# Mutations in a minibinder against Streptococcus adenylosuccinate lyase

The starting design is a 68-residue minibinder whose two helices, joined by a loop, lie against a mostly helical stretch of adenylosuccinate lyase from Streptococcus.

Starting design: MSEEERRVARFERASQALVDKLIELLERVFRRQGLEPSLFERAASQVRGRAREEVEEFRRRVEAEAAQ

Target sequence, possibly one domain of the protein: MFSQLHMREEQVLLAQDYALETARAEGLEQGLERGKVEGRAERKLFAFLDIVRQGLLTSEVASQQLGMSVSEFEALL

This is the structural model for those sequences.
Amino acid sequence: MFSQLHMREEQVLLAQDYALETARAEGLEQGLERGKVEGRAERKLFAFLDIVRQGLLTSEVASQQLGMSVSEFEALL
Amino acid sequence: MSEEERRVARFERASQALVDKLIELLERVFRRQGLEPSLFERAASQVRGRAREEVEEFRRRVEAEAAQ
Repeated sequence: MFSQLHMREEQVLLAQDYALETARAEGLEQGLERGKVEGRAERKLFAFLDIVRQGLLTSEVASQQLGMSVSEFEALL
Repeated sequence: MSEEERRVARFERASQALVDKLIELLERVFRRQGLEPSLFERAASQVRGRAREEVEEFRRRVEAEAAQ
């Protein structure tokens, strides 16, 4: 019983992870193909988040380039 | 070339075009901030590497869909 329940929980978690990755990839595909402006903005945001997380730019510089407040940017880190 | 391969190639071309524009922007940002060129090269490498990972993730998803 425990073994069967535990395996079922893992399967649900793996399915949730796959669904999340699929939705993210589909959103990026649609953004790049249909709504060029919004897809570009999203790609730009993720790039600056990565760059700040790696310590290569400050939140202040990144948020300025994105047209958002430092507080809003840092909330997404 | 299969339908899957054409879809992935189209996604990769679109991704590369945006990455190129992002790299141009980053070069200007790093230059305006007076940052060492090596830091720009690291940021550019990160952006290109992430884009490659995204293309491979997309390829895996397309292949999984085709196997259903």

On binder helix 1, Leu25, Leu26, Val29, Phe30 and Gln33 cover a nonpolar patch formed by target Phe48, Ile51, Leu56, Leu57 and Val61. Binder helix 2 meets the same patch through Arg42 and Ala43, while its Arg50 and Glu54 form salt bridges with target Asp50 and Arg43, respectively.

All structures and effects here come from a prediction model, and none was measured in a laboratory.

## Trial 1: L22I and S45R

What happens when Leu22 in binder helix 1 becomes isoleucine and Ser45 in helix 2 becomes arginine?

Result: Predicted affinity is far lower than for the starting design. Leu22 rests against target Lys44, while Ser45 has no consistent partner. The variant cannot be placed reliably on the target, so its contacts are unknown, and neither mutation can be blamed alone.

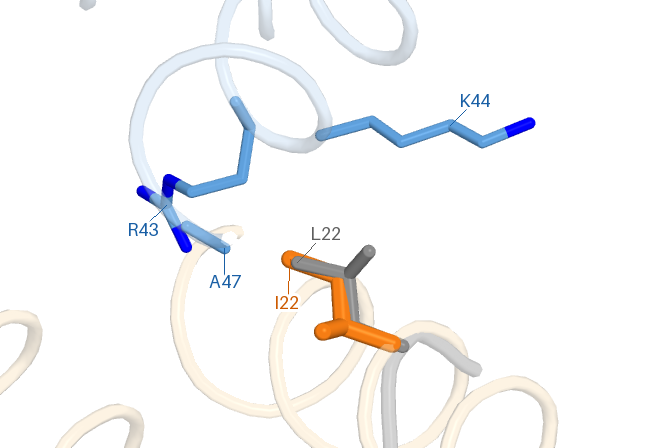
L22I near target Arg43, Lys44 and Ala47, with the old side chain gray, the new one orange and target residues blue. The close-ups each come from a single predicted structure, whose polar contacts are dashed; the text counts only contacts that most of the models share.

## Trial 2: R42W

How does the design respond to tryptophan in place of Arg42 on binder helix 2?

Result: The modelled interface deteriorates sharply. Arg42 lies against target Leu56, and with tryptophan no dependable complex emerges. Arginine's long, flexible stem may fit against the leucine in a way that a rigid ring system cannot.

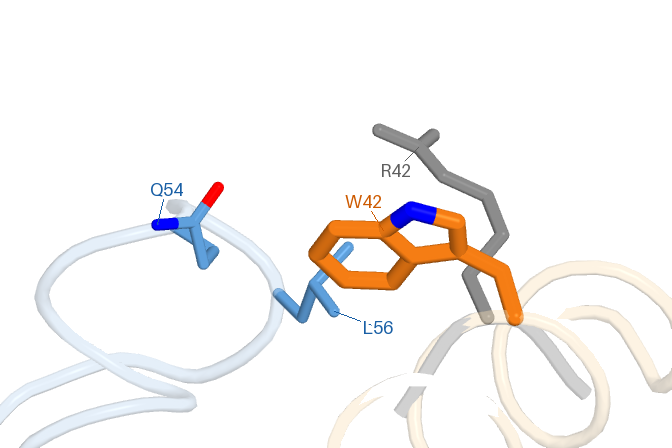
R42W beside target Gln54 and Leu56.

## Trial 3: L35I

What follows from exchanging Leu35, in the binder's loop, for its isomer isoleucine?

Result: The variant scores far below the starting design. Leu35 only grazes target Leu56 and Leu57, and the variant's placement is uncertain, so contacts do not explain the loss. Branching closer to the backbone might disturb the turn between the helices.

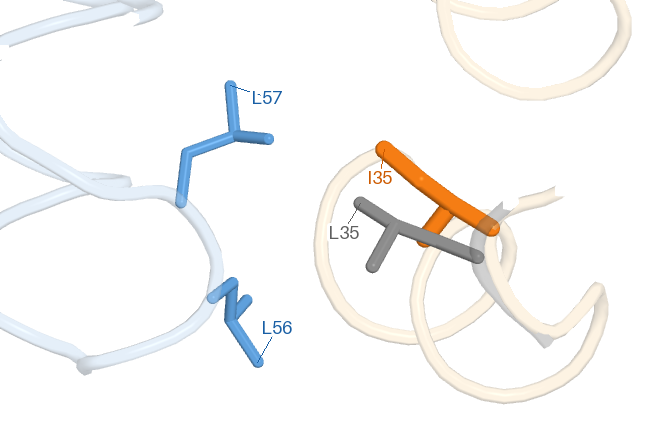
L35I with target Leu56 and Leu57.

## Trial 4: R7E and V47G

How does the binder fare with glutamate for Arg7 in helix 1 and glycine for Val47 in helix 2?

Result: The pair is expected to reduce affinity greatly. Arg7 has no lasting target contact, Val47 just brushes target Ala47 and Ile51, and the variant finds no clear position. Glycine could destabilize the helix, but the charge reversal may also matter.

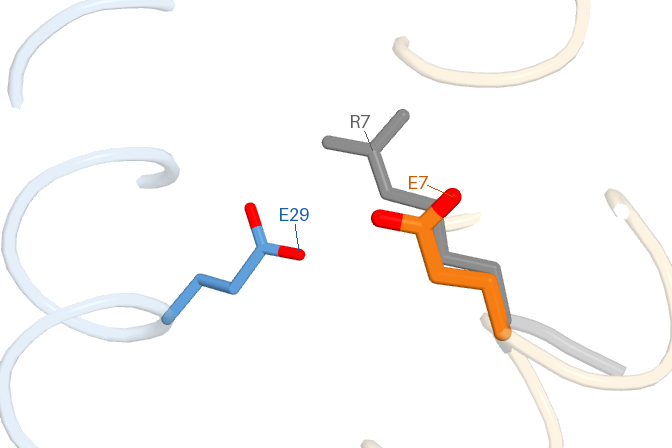
R7E shown with target Glu29.

## Trial 5: R32L

What is the effect of replacing charged Arg32, late in binder helix 1, with leucine?

Result: This variant is far inferior by the score. Arg32 has no regular partner on the target, and the leucine version yields no trustworthy complex. The contacts leave this outcome unexplained.

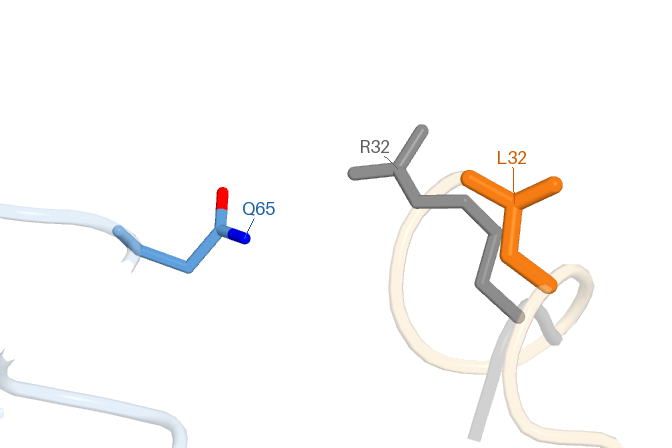
R32L shown with target Gln65.

## Trial 6: Q33F

How does phenylalanine compare with glutamine at position 33 of binder helix 1?

Result: Predicted affinity is much lower. Gln33 leans on target Val61, whereas the ring's contacts cannot be assigned with confidence. Although valine is a natural partner for a nonpolar group, phenylalanine may be too bulky for this edge of the patch.

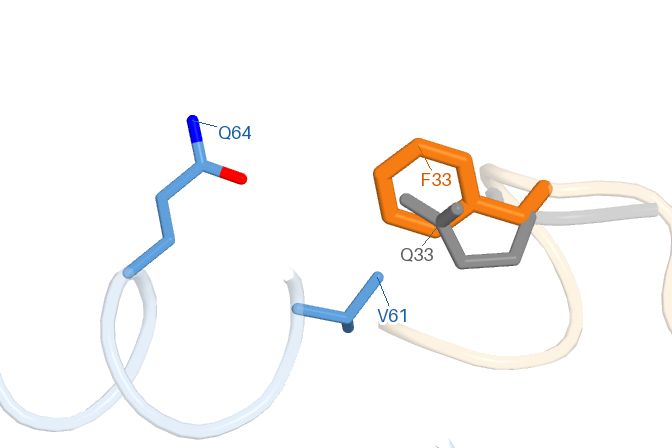
Q33F near target Val61 and Gln64.

## Trial 7: S15A and R42Q

What happens with alanine for Ser15 in binder helix 1 and glutamine for Arg42 in helix 2?

Result: The pair scores far below the starting design, which is still the running best. Alanine lacks the hydroxyl of Ser15, a hydrogen-bond partner of target Arg43, and glutamine offers target Leu56 a shorter stem than arginine does. Either could contribute, but the variant has no reliable arrangement to inspect.

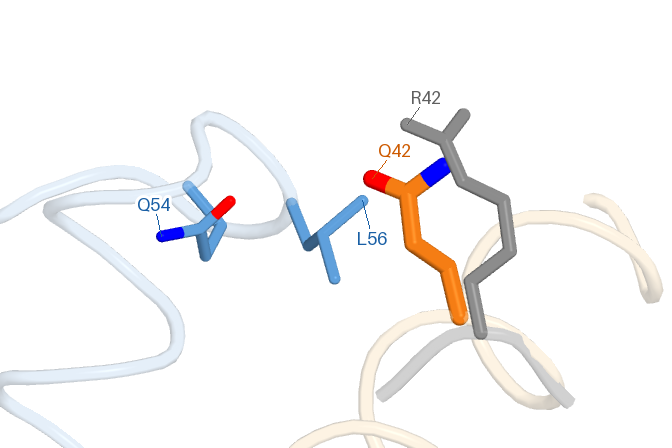
R42Q beside target Gln54 and Leu56.

## Trial 8: L22I and Q46V

What does isoleucine at position 22 of binder helix 1 do alongside valine for Gln46 in helix 2?

Result: Predicted affinity is far higher, and both mutations are carried forward in the new running best. The binder shifts, and Ile22 meets target Arg43 where leucine met Lys44. Val46 sits against target Asp50, whereas glutamine only skimmed target Gln54. Binder Leu18 also gains contact with target Arg43, although binder Arg50 approaches the like-charged target Arg53.

Closer packing along both helices plausibly outweighs that repulsion. L22I also appears in trial 1, with the opposite outcome, so the accompanying mutation matters, but Q46V is not tested alone.

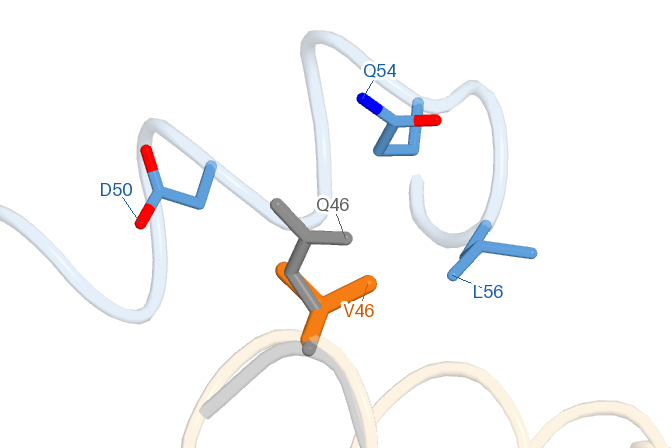
Q46V with target Asp50, Gln54 and Leu56.

## Trial 9: E27N and V46Y

How does the running best respond to asparagine for Glu27 in helix 1 and tyrosine for Val46 in helix 2?

Result: The modelled interface deteriorates severely. Glu27 makes no persistent target contact, Val46 touches target Asp50, and the variant's position is unresolved. Tyrosine may crowd a space that suits valine, though losing the glutamate's charge could contribute.

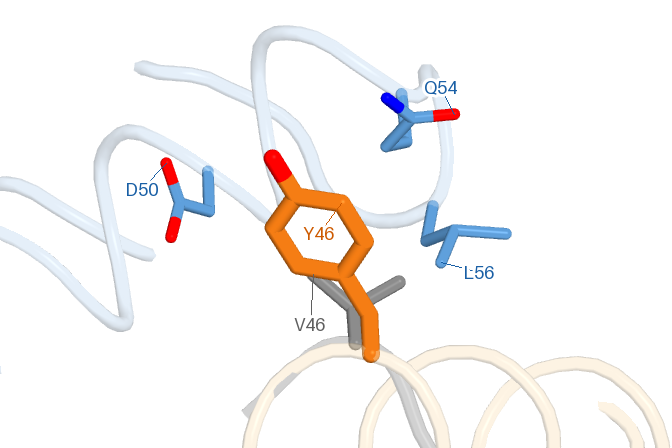
V46Y near target Asp50, Gln54 and Leu56.

## Trial 10: A43V

What comes of enlarging Ala43, on binder helix 2, to valine?

Result: The mutation is expected to reduce affinity substantially. Alanine's methyl group nestles against target Ile51, and with valine no convincing complex is predicted. The helix probably passes too close to the target here to admit a branched side chain.

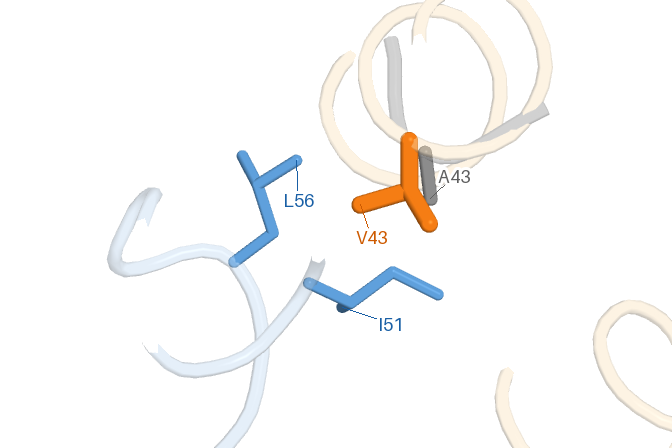
A43V beside target Ile51 and Leu56.

## Trial 11: V47A

What comes of trimming Val47, on binder helix 2, to alanine?

Result: The variant scores about level with the running best and is not carried forward. Valine's faint contact with target Ala47 and Ile51 fades with alanine, and the binder shifts. Valine's bulk therefore seems dispensable in this design, which suggests that trial 4 involved more than lost packing at this position.

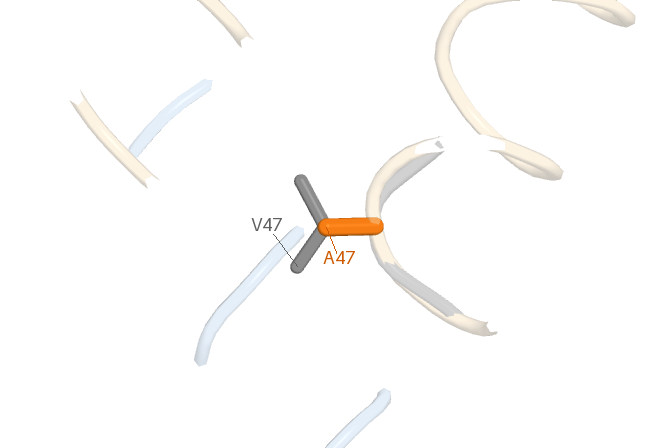
V47A on the binder, with no target residue near enough to be drawn.

## Trial 12: L25I and E54R

How does the binder fare with isoleucine for Leu25 in helix 1 and arginine for Glu54 in helix 2?

Result: It is far inferior to the running best by the score. The binder moves, and position 25 trades target Phe48 for Lys44 and Gln65. Glu54's salt bridge to target Arg43 gives way to Arg54 pressing against that same positive residue. Elsewhere, binder Ile22 picks up target Lys44, and binder Arg50 moves away from target Arg53.

Turning attraction into repulsion is a likely cost, but it cannot be separated from the lost contact with the aromatic ring.

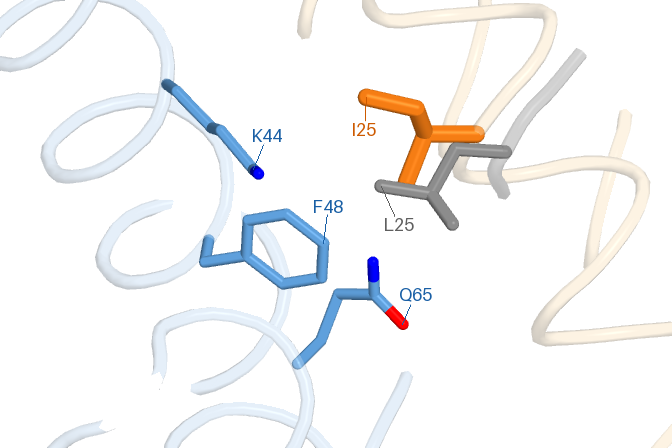
L25I with target Lys44, Phe48 and Gln65.

## Trial 13: F58K

What is the effect of lysine in place of Phe58, farther along binder helix 2?

Result: The modelled interface improves, and F58K joins L22I and Q46V in the running best. Phe58 lies against target Gln30, whereas Lys58 keeps no regular partner. The binder resettles, and its Val46 now reaches target Gln54 as well.

Lysine suits a solvent-facing helix position, and releasing an outlying contact may let the main interface seat more closely.

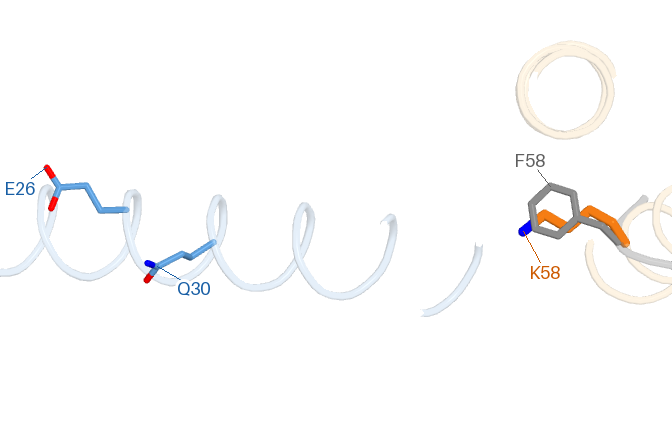
F58K shown with target Glu26 and Gln30.

## Trial 14: I22E and V46T

What happens when Ile22 in binder helix 1 becomes glutamate and Val46 in helix 2 becomes threonine?

Result: Predicted affinity is far lower. Ile22 contacts target Arg43, Val46 contacts target Asp50 and Gln54, and the variant's docking is too uncertain to interpret. Glutamate could in principle pair with arginine, and threonine resembles valine in shape. Both add polarity, however, where nonpolar contact with the carbon portions of target side chains may be what counts.

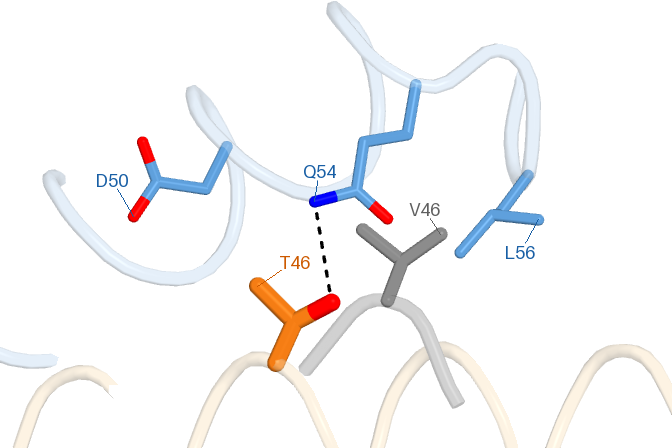
V46T near target Asp50, Gln54 and Leu56.

## Trial 15: V29K and E54D

How do lysine for Val29 in binder helix 1 and aspartate for Glu54 in helix 2 affect the design?

Result: The variant scores far below the running best. Val29 fits against target Leu57 and Gln65, while Glu54 lies along target Arg43 and pairs with its charge. No reliable complex shows the replacements' contacts. Lysine brings charge to a largely nonpolar patch and aspartate has a shorter reach, so either might be responsible.

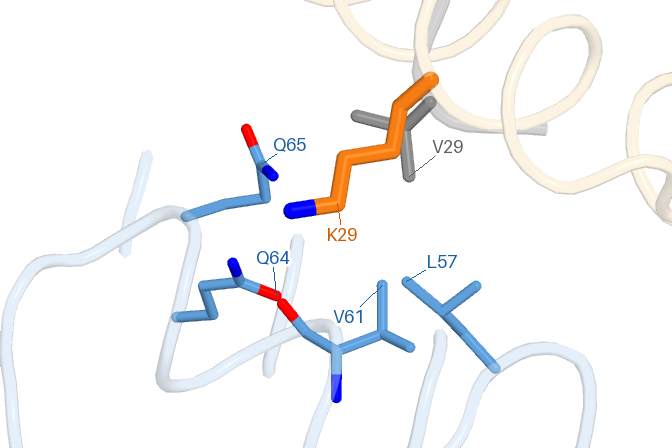
V29K with target Leu57, Val61, Gln64 and Gln65.

## Trial 16: A43Y and E54D

What follows when binder helix 2 takes tyrosine for Ala43 and aspartate for Glu54?

Result: Together they are expected to reduce affinity markedly, and neither is kept. The original residues engage target Ile51 and Arg43, respectively, and the variant has no well-defined placement. Crowding by tyrosine would agree with trial 10, although the shorter acid may share the blame.

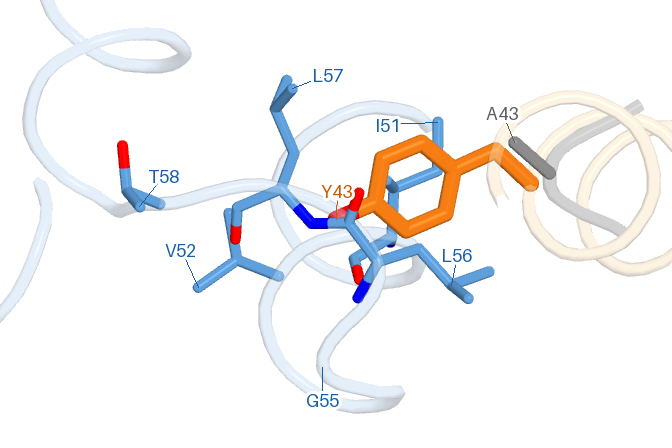
A43Y among target Ile51, Val52, Gly55, Leu56, Leu57 and Thr58.

## The overall best design

The design from trial 13, carrying L22I, Q46V and F58K, ranks highest. It scores far above the starting design, and its interface is predicted with confidence.

Final sequence: MSEEERRVARFERASQALVDKIIELLERVFRRQGLEPSLFERAASVVRGRAREEVEEKRRRVEAEAAQ

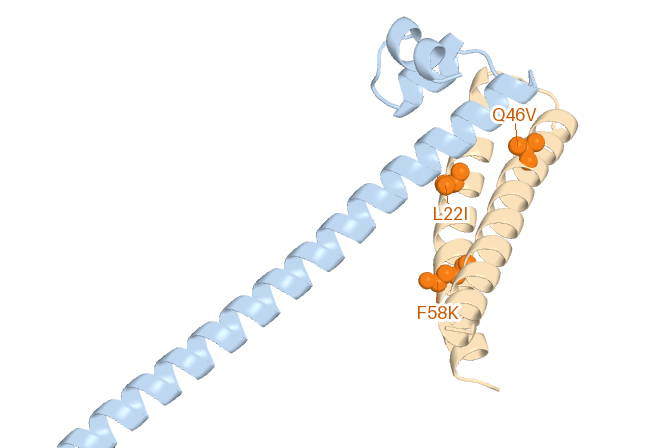
The whole final complex, with the target pale blue, the binder pale orange and side chains that differ from the start as orange spheres.

## What this target wants from a binder

The predictions favor a nonpolar face on binder helix 1, with Leu25, Leu26, Val29 and Phe30 covering target Phe48, Ile51, Leu56 and Leu57. Aliphatic side chains also suit the target's polar surface: binder Leu18 and Ile22 against target Arg43, and compact Val46 against target Asp50 and Gln54. The evidence for Ile22 and Val46 applies to them as a pair.

Around this packing, the favored design engages target Arg43 with binder Ser15 and Glu54, and target Asp50 with binder Arg50, though no trial isolates these residues. Single mutations support keeping a small alanine at binder position 43 against target Ile51, Arg42 against target Leu56, and Gln33 against target Val61. They also favor lysine over phenylalanine at binder position 58.

The predictions argue against extra bulk at binder position 43 and against the aromatic replacements tried at 33 and 42. Paired mutations caution, less firmly, against charge at 22 or 29, isoleucine at 25, tyrosine or threonine at 46, glycine at 47, and shortening or reversing the acid at 54. Binder Arg32 and Leu35 are best retained too, since the changes tried there sharply lower predicted affinity even though these residues make little or no contact with the target.